Client: The target is a restriction endonuclease type IV Mrr domain-containing protein from Gammaproteobacteria.

Target sequence: MSWAQYEKVCEKILKYLFPNDLHGWHSQKRTDDGLNRYDYVCRVRPTTEFWKFVIDHLDSRYVLFEFKNYSGRIKQGQILTTEKYLLERGLRRMAIIMTRVGAEPHAVAMTQGAMREQGKLMLIVNDEKVCEMLHMKERGEDPTDCLFEIADNFLLTLPR

Starting minibinder: MKKKNISLAEKLEEKLKSNGSVASKAKELIDEYGPEIADIDIEDLIDEIDNSEGSPKFIKYARLVLLLMPIFLKQ

The two are predicted to dock like this:
Amino acid sequence: MSWAQYEKVCEKILKYLFPNDLHGWHSQKRTDDGLNRYDYVCRVRPTTEFWKFVIDHLDSRYVLFEFKNYSGRIKQGQILTTEKYLLERGLRRMAIIMTRVGAEPHAVAMTQGAMREQGKLMLIVNDEKVCEMLHMKERGEDPTDCLFEIADNFLLTLPR
Amino acid sequence: MKKKNISLAEKLEEKLKSNGSVASKAKELIDEYGPEIADIDIEDLIDEIDNSEGSPKFIKYARLVLLLMPIFLKQ
């Protein structure tokens, strides 16, 4: 599957999961790894407790979606570009980084540093978690509970 | 989407309802259906996602594409 196909599928899934939660899907062209790629910035509405947390406690009007179509774990270089974007733009204190299998320890450490030092929350969401959210939606459950669990685990385990 | 690809995709999805993690199910599919999976046109599955708007079929095809992506993304 090409990067364009992966990004298209991820966008459709996210729109299916969060149809009333996220608005203003603004695509952005990226060249951070020598390939033309797009990510999305969405305006958040306070539709669930998770999205209220994003607005009220992170002071984030927008969320960035990154789509990392690597067969292996993502590395700290992929986190640096996301962190730079969040630091350079206002009201964007949260990113959801869609990955196939997750991130290497150095990349995780970088996301932890961004939260501790700058209050920027970068959640890494792998294919298994996306499938779980789809299953929750099918059962009539709230898929943002999956995201909230990821965020809580991340925040509760931040190293000093 | 070609009728052959839809039938195979449905068989693979039914197999994925068995016990186990997403990763172990993907490995089982590769081991059992590897040659047949290589014949799947991922564009056809993506078209089914586009055509299944908010129906239970959307969730099925979306999950199937995600589980098969490691096969189609080989470096």

Consultant: Every structure and binding effect here is computed, not measured.

Client: Should I prioritize aspartate in place of the binder's Glu43, with lysine in place of Arg63?

Consultant: The starting design has no reliable pose, so neither has known partners. I see no particular reason to: predicted binding is about unchanged, and the start remains the template. Asp43 does hydrogen-bond to target Gln5, and Lys63 to target His135, but without evident benefit.

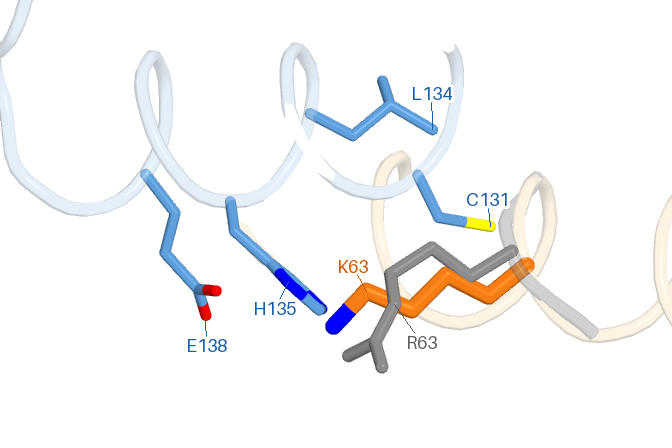
Lysine in place of Arg63 near target His135, with the old side chain gray, the new one orange and target residues blue. Only one of the repeated predictions is pictured each time, with dashes for its possible hydrogen bonds; the discussion ignores those that don't recur across predictions.

Client: Rate valine in place of Ile42, with arginine in place of Phe58, for affinity.

Consultant: Again there are no known contacts to lose. Negative, most likely. The model still cannot place the binder, so no contacts explain the drop.

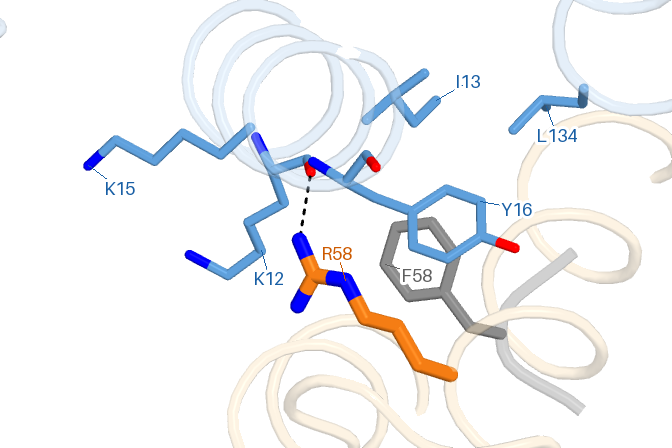
Arginine in place of Phe58 near target Ile13 and Tyr16.

Client: Would valine in place of Ile59 and methionine in place of Pro70 leave binding unaffected?

Consultant: Both sit in the binder's fourth helix, so far without defined partners. No, predicted binding rises sharply, and this becomes the template. Val59 packs against target Tyr16, Leu134 and Glu138, and Met70 against target Arg100. Removing proline may steady the helix, though the edits share the credit.

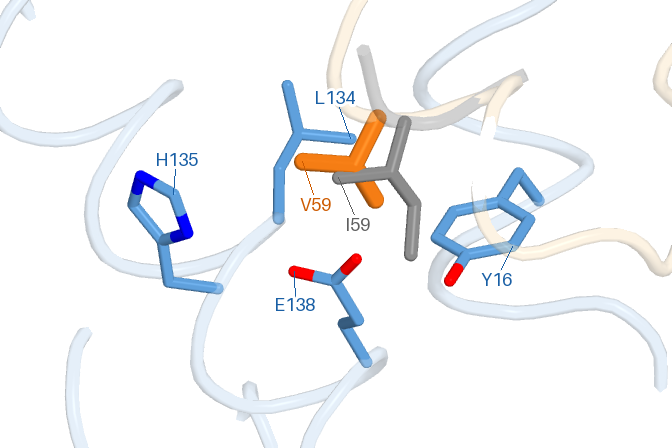
Valine in place of Ile59 beside target Tyr16, Leu134 and Glu138.

Client: How does arginine in place of Leu16 compare with the template?

Consultant: Leu16, in the binder's first helix, has no lasting target contact. The variant probably underperforms. Arginine has none either, yet binder Glu43 loses its salt bridge to target Lys8 as contacts rearrange. Perhaps leucine supports the fold.

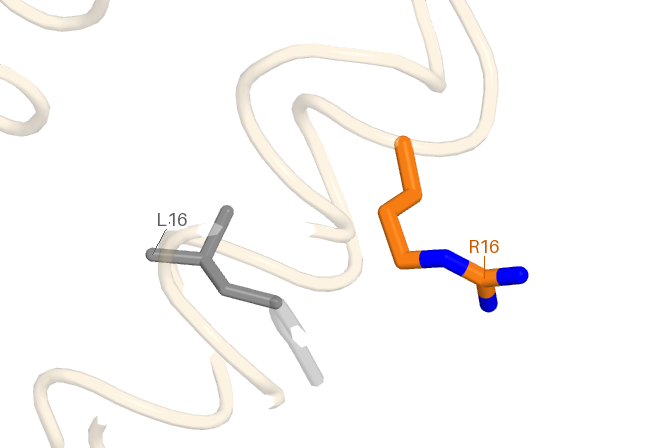
Arginine in place of Leu16, with the old binder overlaid on the new pose.

Client: Should I prioritize asparagine in place of Pro56?

Consultant: Pro56, early in the fourth helix, grazes target Glu138. No, predicted binding falls. Asparagine loses that touch, and the Glu43 salt bridge goes too. The cause is unclear.

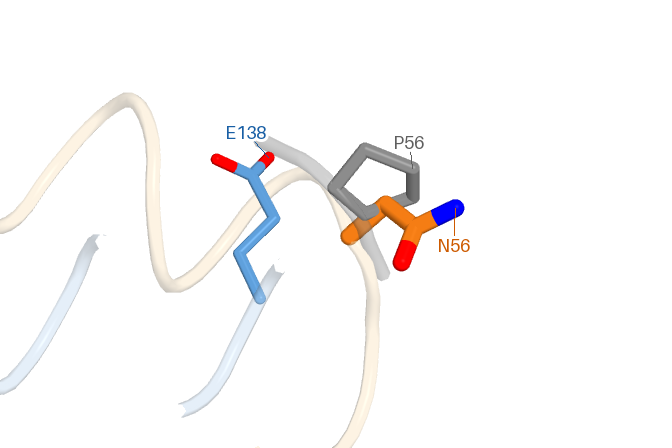
Asparagine in place of Pro56 near target Glu138.

Client: Rate threonine in place of Ala26, tyrosine in place of Phe58 and valine in place of Met70.

Consultant: Ala26 has no steady partner, Phe58 rests on target Tyr16, and Met70 on target Arg100. Strongly negative, most likely, with no dependable pose. Valine may be too short to reach Arg100, but any of the three could be responsible.

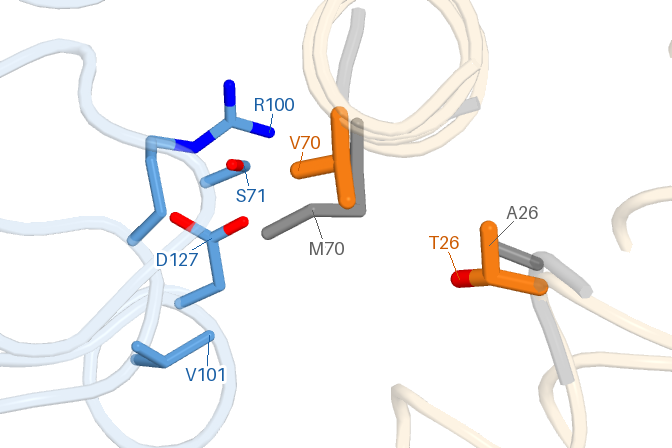
Valine in place of Met70 and threonine in place of Ala26, on the template's pose near target Arg100 and Asp127.

Client: Is binding unaffected by histidine in place of Phe58, aspartate in place of Val59 and phenylalanine in place of Leu73?

Consultant: The first two meet target Tyr16, while Leu73 lies on the target's Asn69 to Ser71 loop. No, predicted binding drops steeply and the pose dissolves. One suspect is aspartate, which would put negative charge against target Leu134 and Glu138.

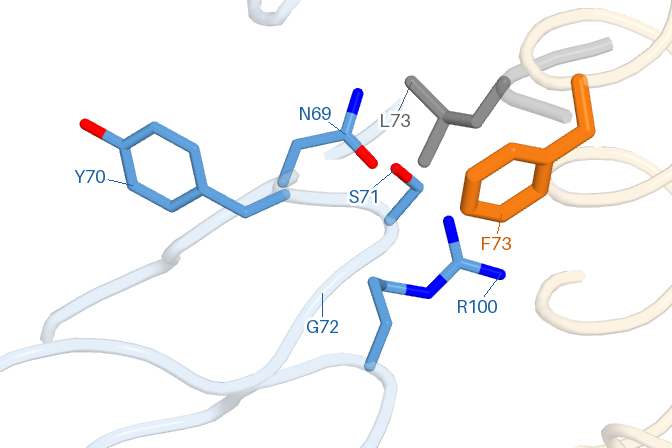
Phenylalanine in place of Leu73, on the template's pose beside target Asn69, Tyr70 and Ser71.

Client: Evaluate tryptophan in place of Glu43 with arginine in place of Ile49.

Consultant: In the third helix, Glu43 bonds with target Gln5 and Lys8, and Ile49 leans on target Lys12. This probably falls far below the template, and no clear pose survives. Losing an acid and adding a base plausibly suits those lysines poorly.

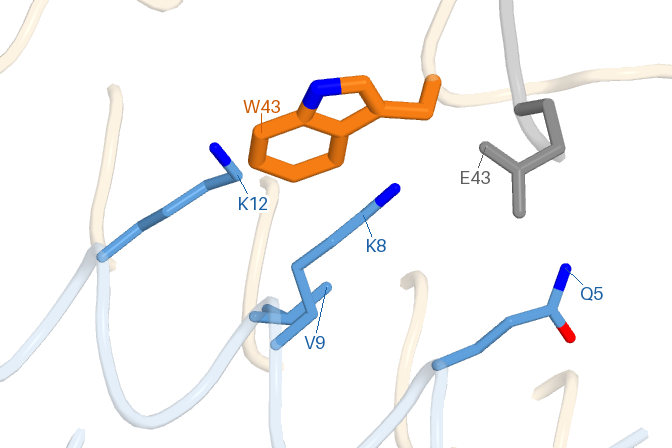
Tryptophan in place of Glu43, on the template's pose near target Gln5 and Lys8.

Client: Should I prioritize serine in place of Pro56, tyrosine in place of Phe58 and valine in place of Phe72?

Consultant: These touch target Glu138 (faintly), Tyr16 and Met1, respectively. No, predicted binding falls a long way, leaving the placement uncertain. Tyr58 recurs here, so its hydroxyl may be unwelcome, but it is never tested alone.

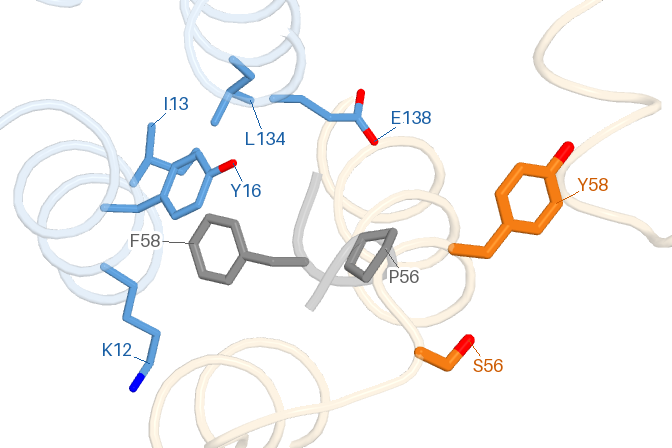
Tyrosine in place of Phe58 and serine in place of Pro56, on the template's pose near target Tyr16 and Glu138.

Client: Rate valine in place of Ala62 with arginine in place of Leu66.

Consultant: Both contact target Ile13; Leu66 also meets target Val130 and makes a backbone hydrogen bond with Arg100. Very negative, most likely, with no settled pose. Extra bulk or buried charge could each spoil this nonpolar patch.

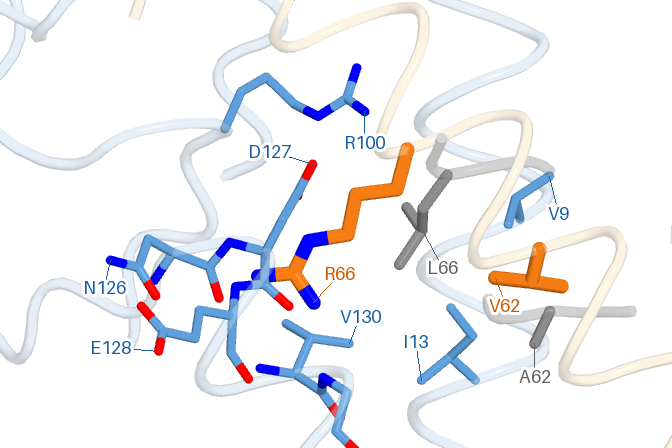
Arginine in place of Leu66 and valine in place of Ala62, on the template's pose near target Ile13 and Val130.

Client: Would phenylalanine in place of Asp50 and leucine in place of Arg63 leave binding unaffected?

Consultant: Asp50 forms a salt bridge with target Lys12; Arg63 lies against target Cys131 and hydrogen-bonds to His135. No, predicted binding drops. The pose shifts, with Phe50 on target Lys8 and Lys12, and Leu63 on Cys131, Leu134 and His135. Nonpolar packing apparently cannot replace the polar bonds.

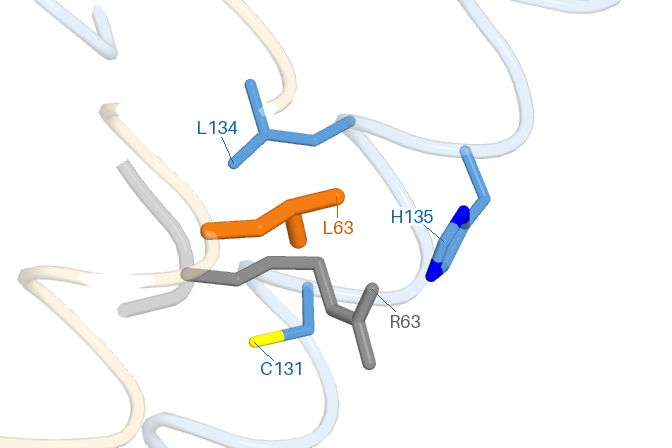
Leucine in place of Arg63 beside target Cys131, Leu134 and His135.

Client: How does lysine in place of Ile42, with isoleucine in place of Arg63, compare?

Consultant: Ile42 contacts target Met1 and Gln5, and Arg63 has the partners just described. It probably does far worse, with no trustworthy pose. Lysine adds charge near the target's lysines, and isoleucine cannot hydrogen-bond to His135; either might matter.

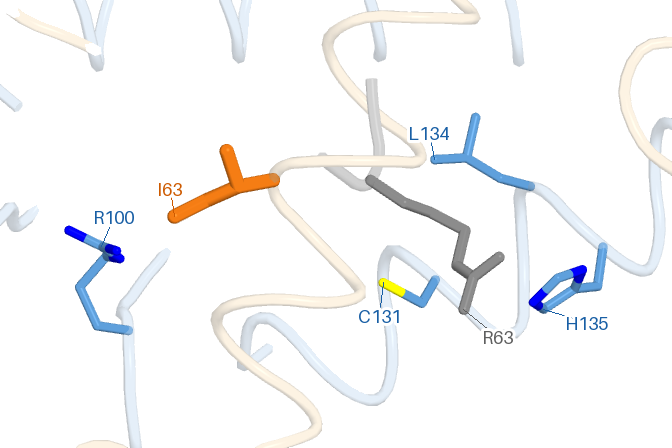
Isoleucine in place of Arg63, on the template's pose near target Cys131 and His135.

Client: Should I prioritize valine in place of Ile37 with leucine in place of Met69?

Consultant: Ile37 has no regular partner, whereas Met69 touches target Met1, Gln5, Tyr6 and Val9. Yes, predicted binding rises, making this the template. Val37 stays off the interface, Leu69 keeps Gln5 and Tyr6, and binder Asp47 gains a salt bridge to target Lys8. The pair may reseat the third helix.

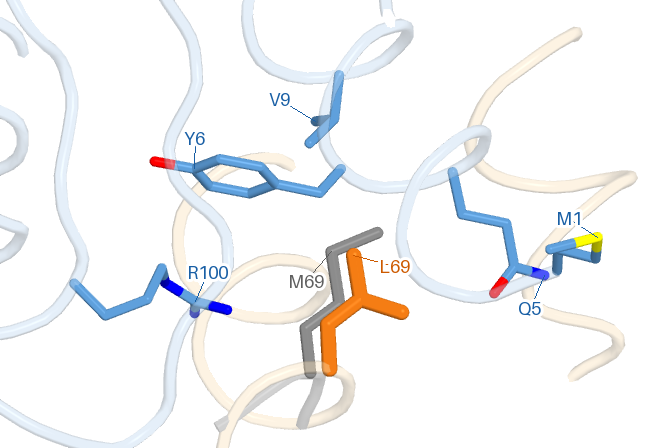
Leucine in place of Met69 beside target Gln5 and Tyr6.

Client: Rate leucine in place of Asn5, arginine in place of Leu16 and tyrosine in place of Ala23.

Consultant: None of these binder residues consistently touches the target. Negative, most likely. Among the replacements only Arg16 reaches it, brushing His135. That edit is also unfavorable alone, making it the leading suspect.

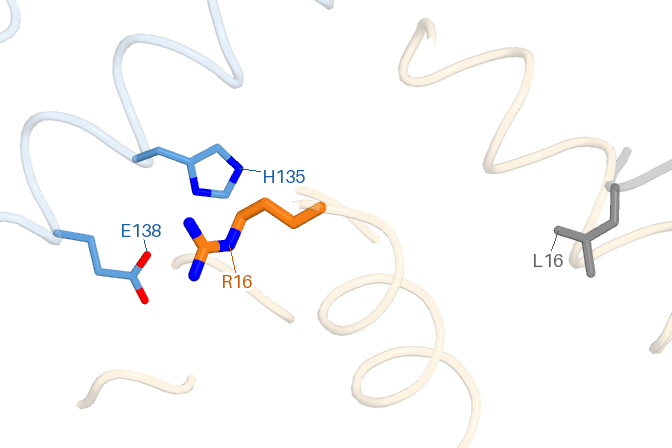
Arginine in place of Leu16 near target His135 and Glu138, with the old binder overlaid.

Client: Is binding unaffected by tyrosine in place of Ala23, leucine in place of Tyr61 and leucine in place of Lys74?

Consultant: Of these, only Lys74 meets the target, lightly, at Ser71. No, predicted binding rises, and all three enter the template. Tyr23 now packs on target Val101 and binder Val22 on target Asp127, while Leu61 stays clear and Leu74 skims Ser71. Recruiting the second helix may help, though no edit is isolated.

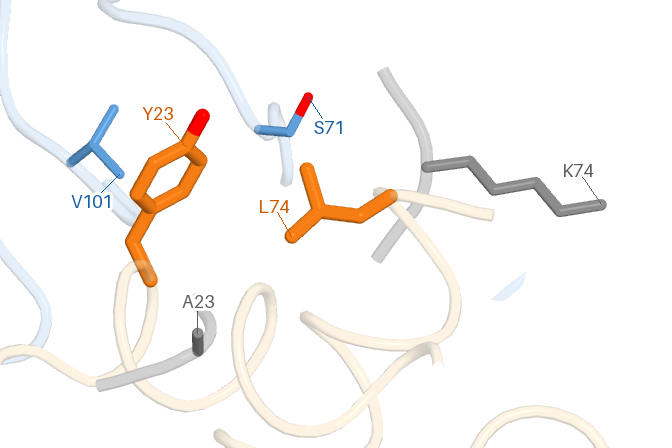
Tyrosine in place of Ala23 and leucine in place of Lys74 near target Val101 and Ser71, with the old binder overlaid.

Client: Evaluate lysine in place of Pro56.

Consultant: Pro56 still just grazes target Glu138. Lysine probably outperforms it and joins the template. Its own contact stays faint, but binder Ser55 gains a hydrogen bond to target Tyr16, and Val22 a backbone one to target Glu128. Attraction to Glu138 could explain why lysine helps where neutral asparagine does not, although no salt bridge appears.

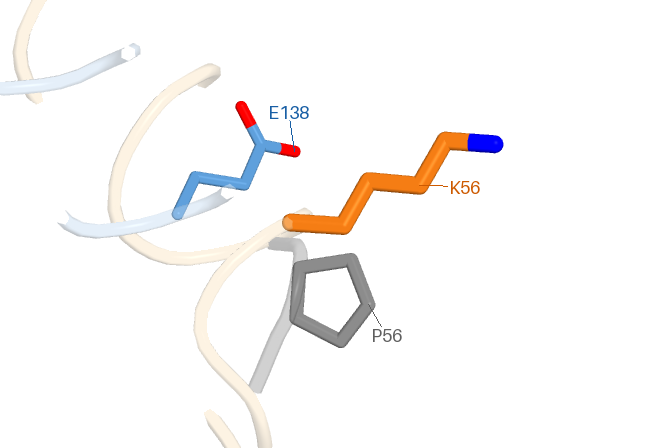
Lysine in place of Pro56 near target Glu138.

Client: Should I prioritize asparagine in place of Ser18, leucine in place of Ile46 and isoleucine in place of Leu64?

Consultant: Only Ile46 has steady partners, target Gln5 and Lys12. No particular reason: predicted binding is about the same, so the template stays. Leu46 adds target Lys8 and Val9, but Val22 loses its hydrogen bond, perhaps offsetting that.

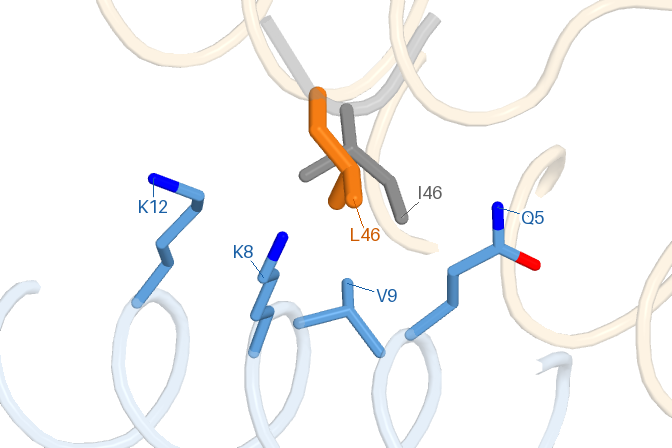
Leucine in place of Ile46 beside target Gln5, Lys8, Val9 and Lys12.

Client: Which design is best overall?

Consultant: The template from the Lys56 round, predicted to bind far better than the start, with a confident interface.

Final sequence: MKKKNISLAEKLEEKLKSNGSVYSKAKELIDEYGPEVADIDIEDLIDEIDNSEGSKKFVKLARLVLLLLMIFLLQ

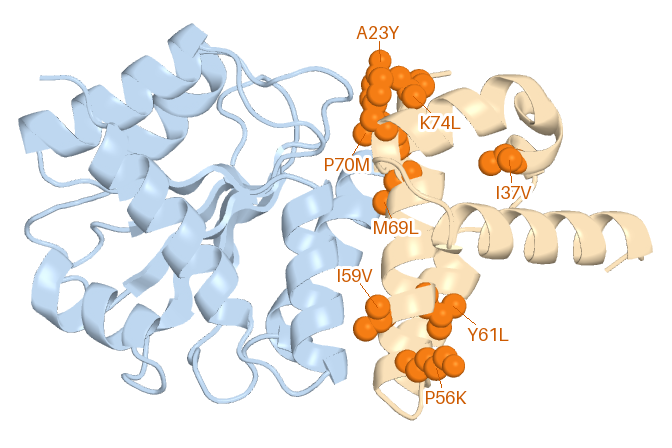
The final complex, with the target pale blue, the binder pale orange and changed side chains as orange spheres.

Client: What does this target want from a binder?

Consultant: The predictions favor a largely nonpolar fourth helix. Binder Phe58, Val59, Ala62, Val65, Leu66 and Leu69 cover target Tyr6, Val9, Ile13, Tyr16 and Leu134, while Met70 and Leu73 reach the target loops at Arg100 and Asn69 to Ser71.

Alongside, they favor aliphatic residues at binder positions 42, 46 and 49, acids at 43 and 50 facing target Lys8 and Lys12, and long basic side chains at 56 and 63, near target Glu138 and His135. Tyr23 extends the interface to target Val101.

They disfavor charge at the nonpolar contacts, replacing Phe58, losing those acids, proline at 70 and arginine at 16. Only the last is tested alone, so the other warnings are less certain.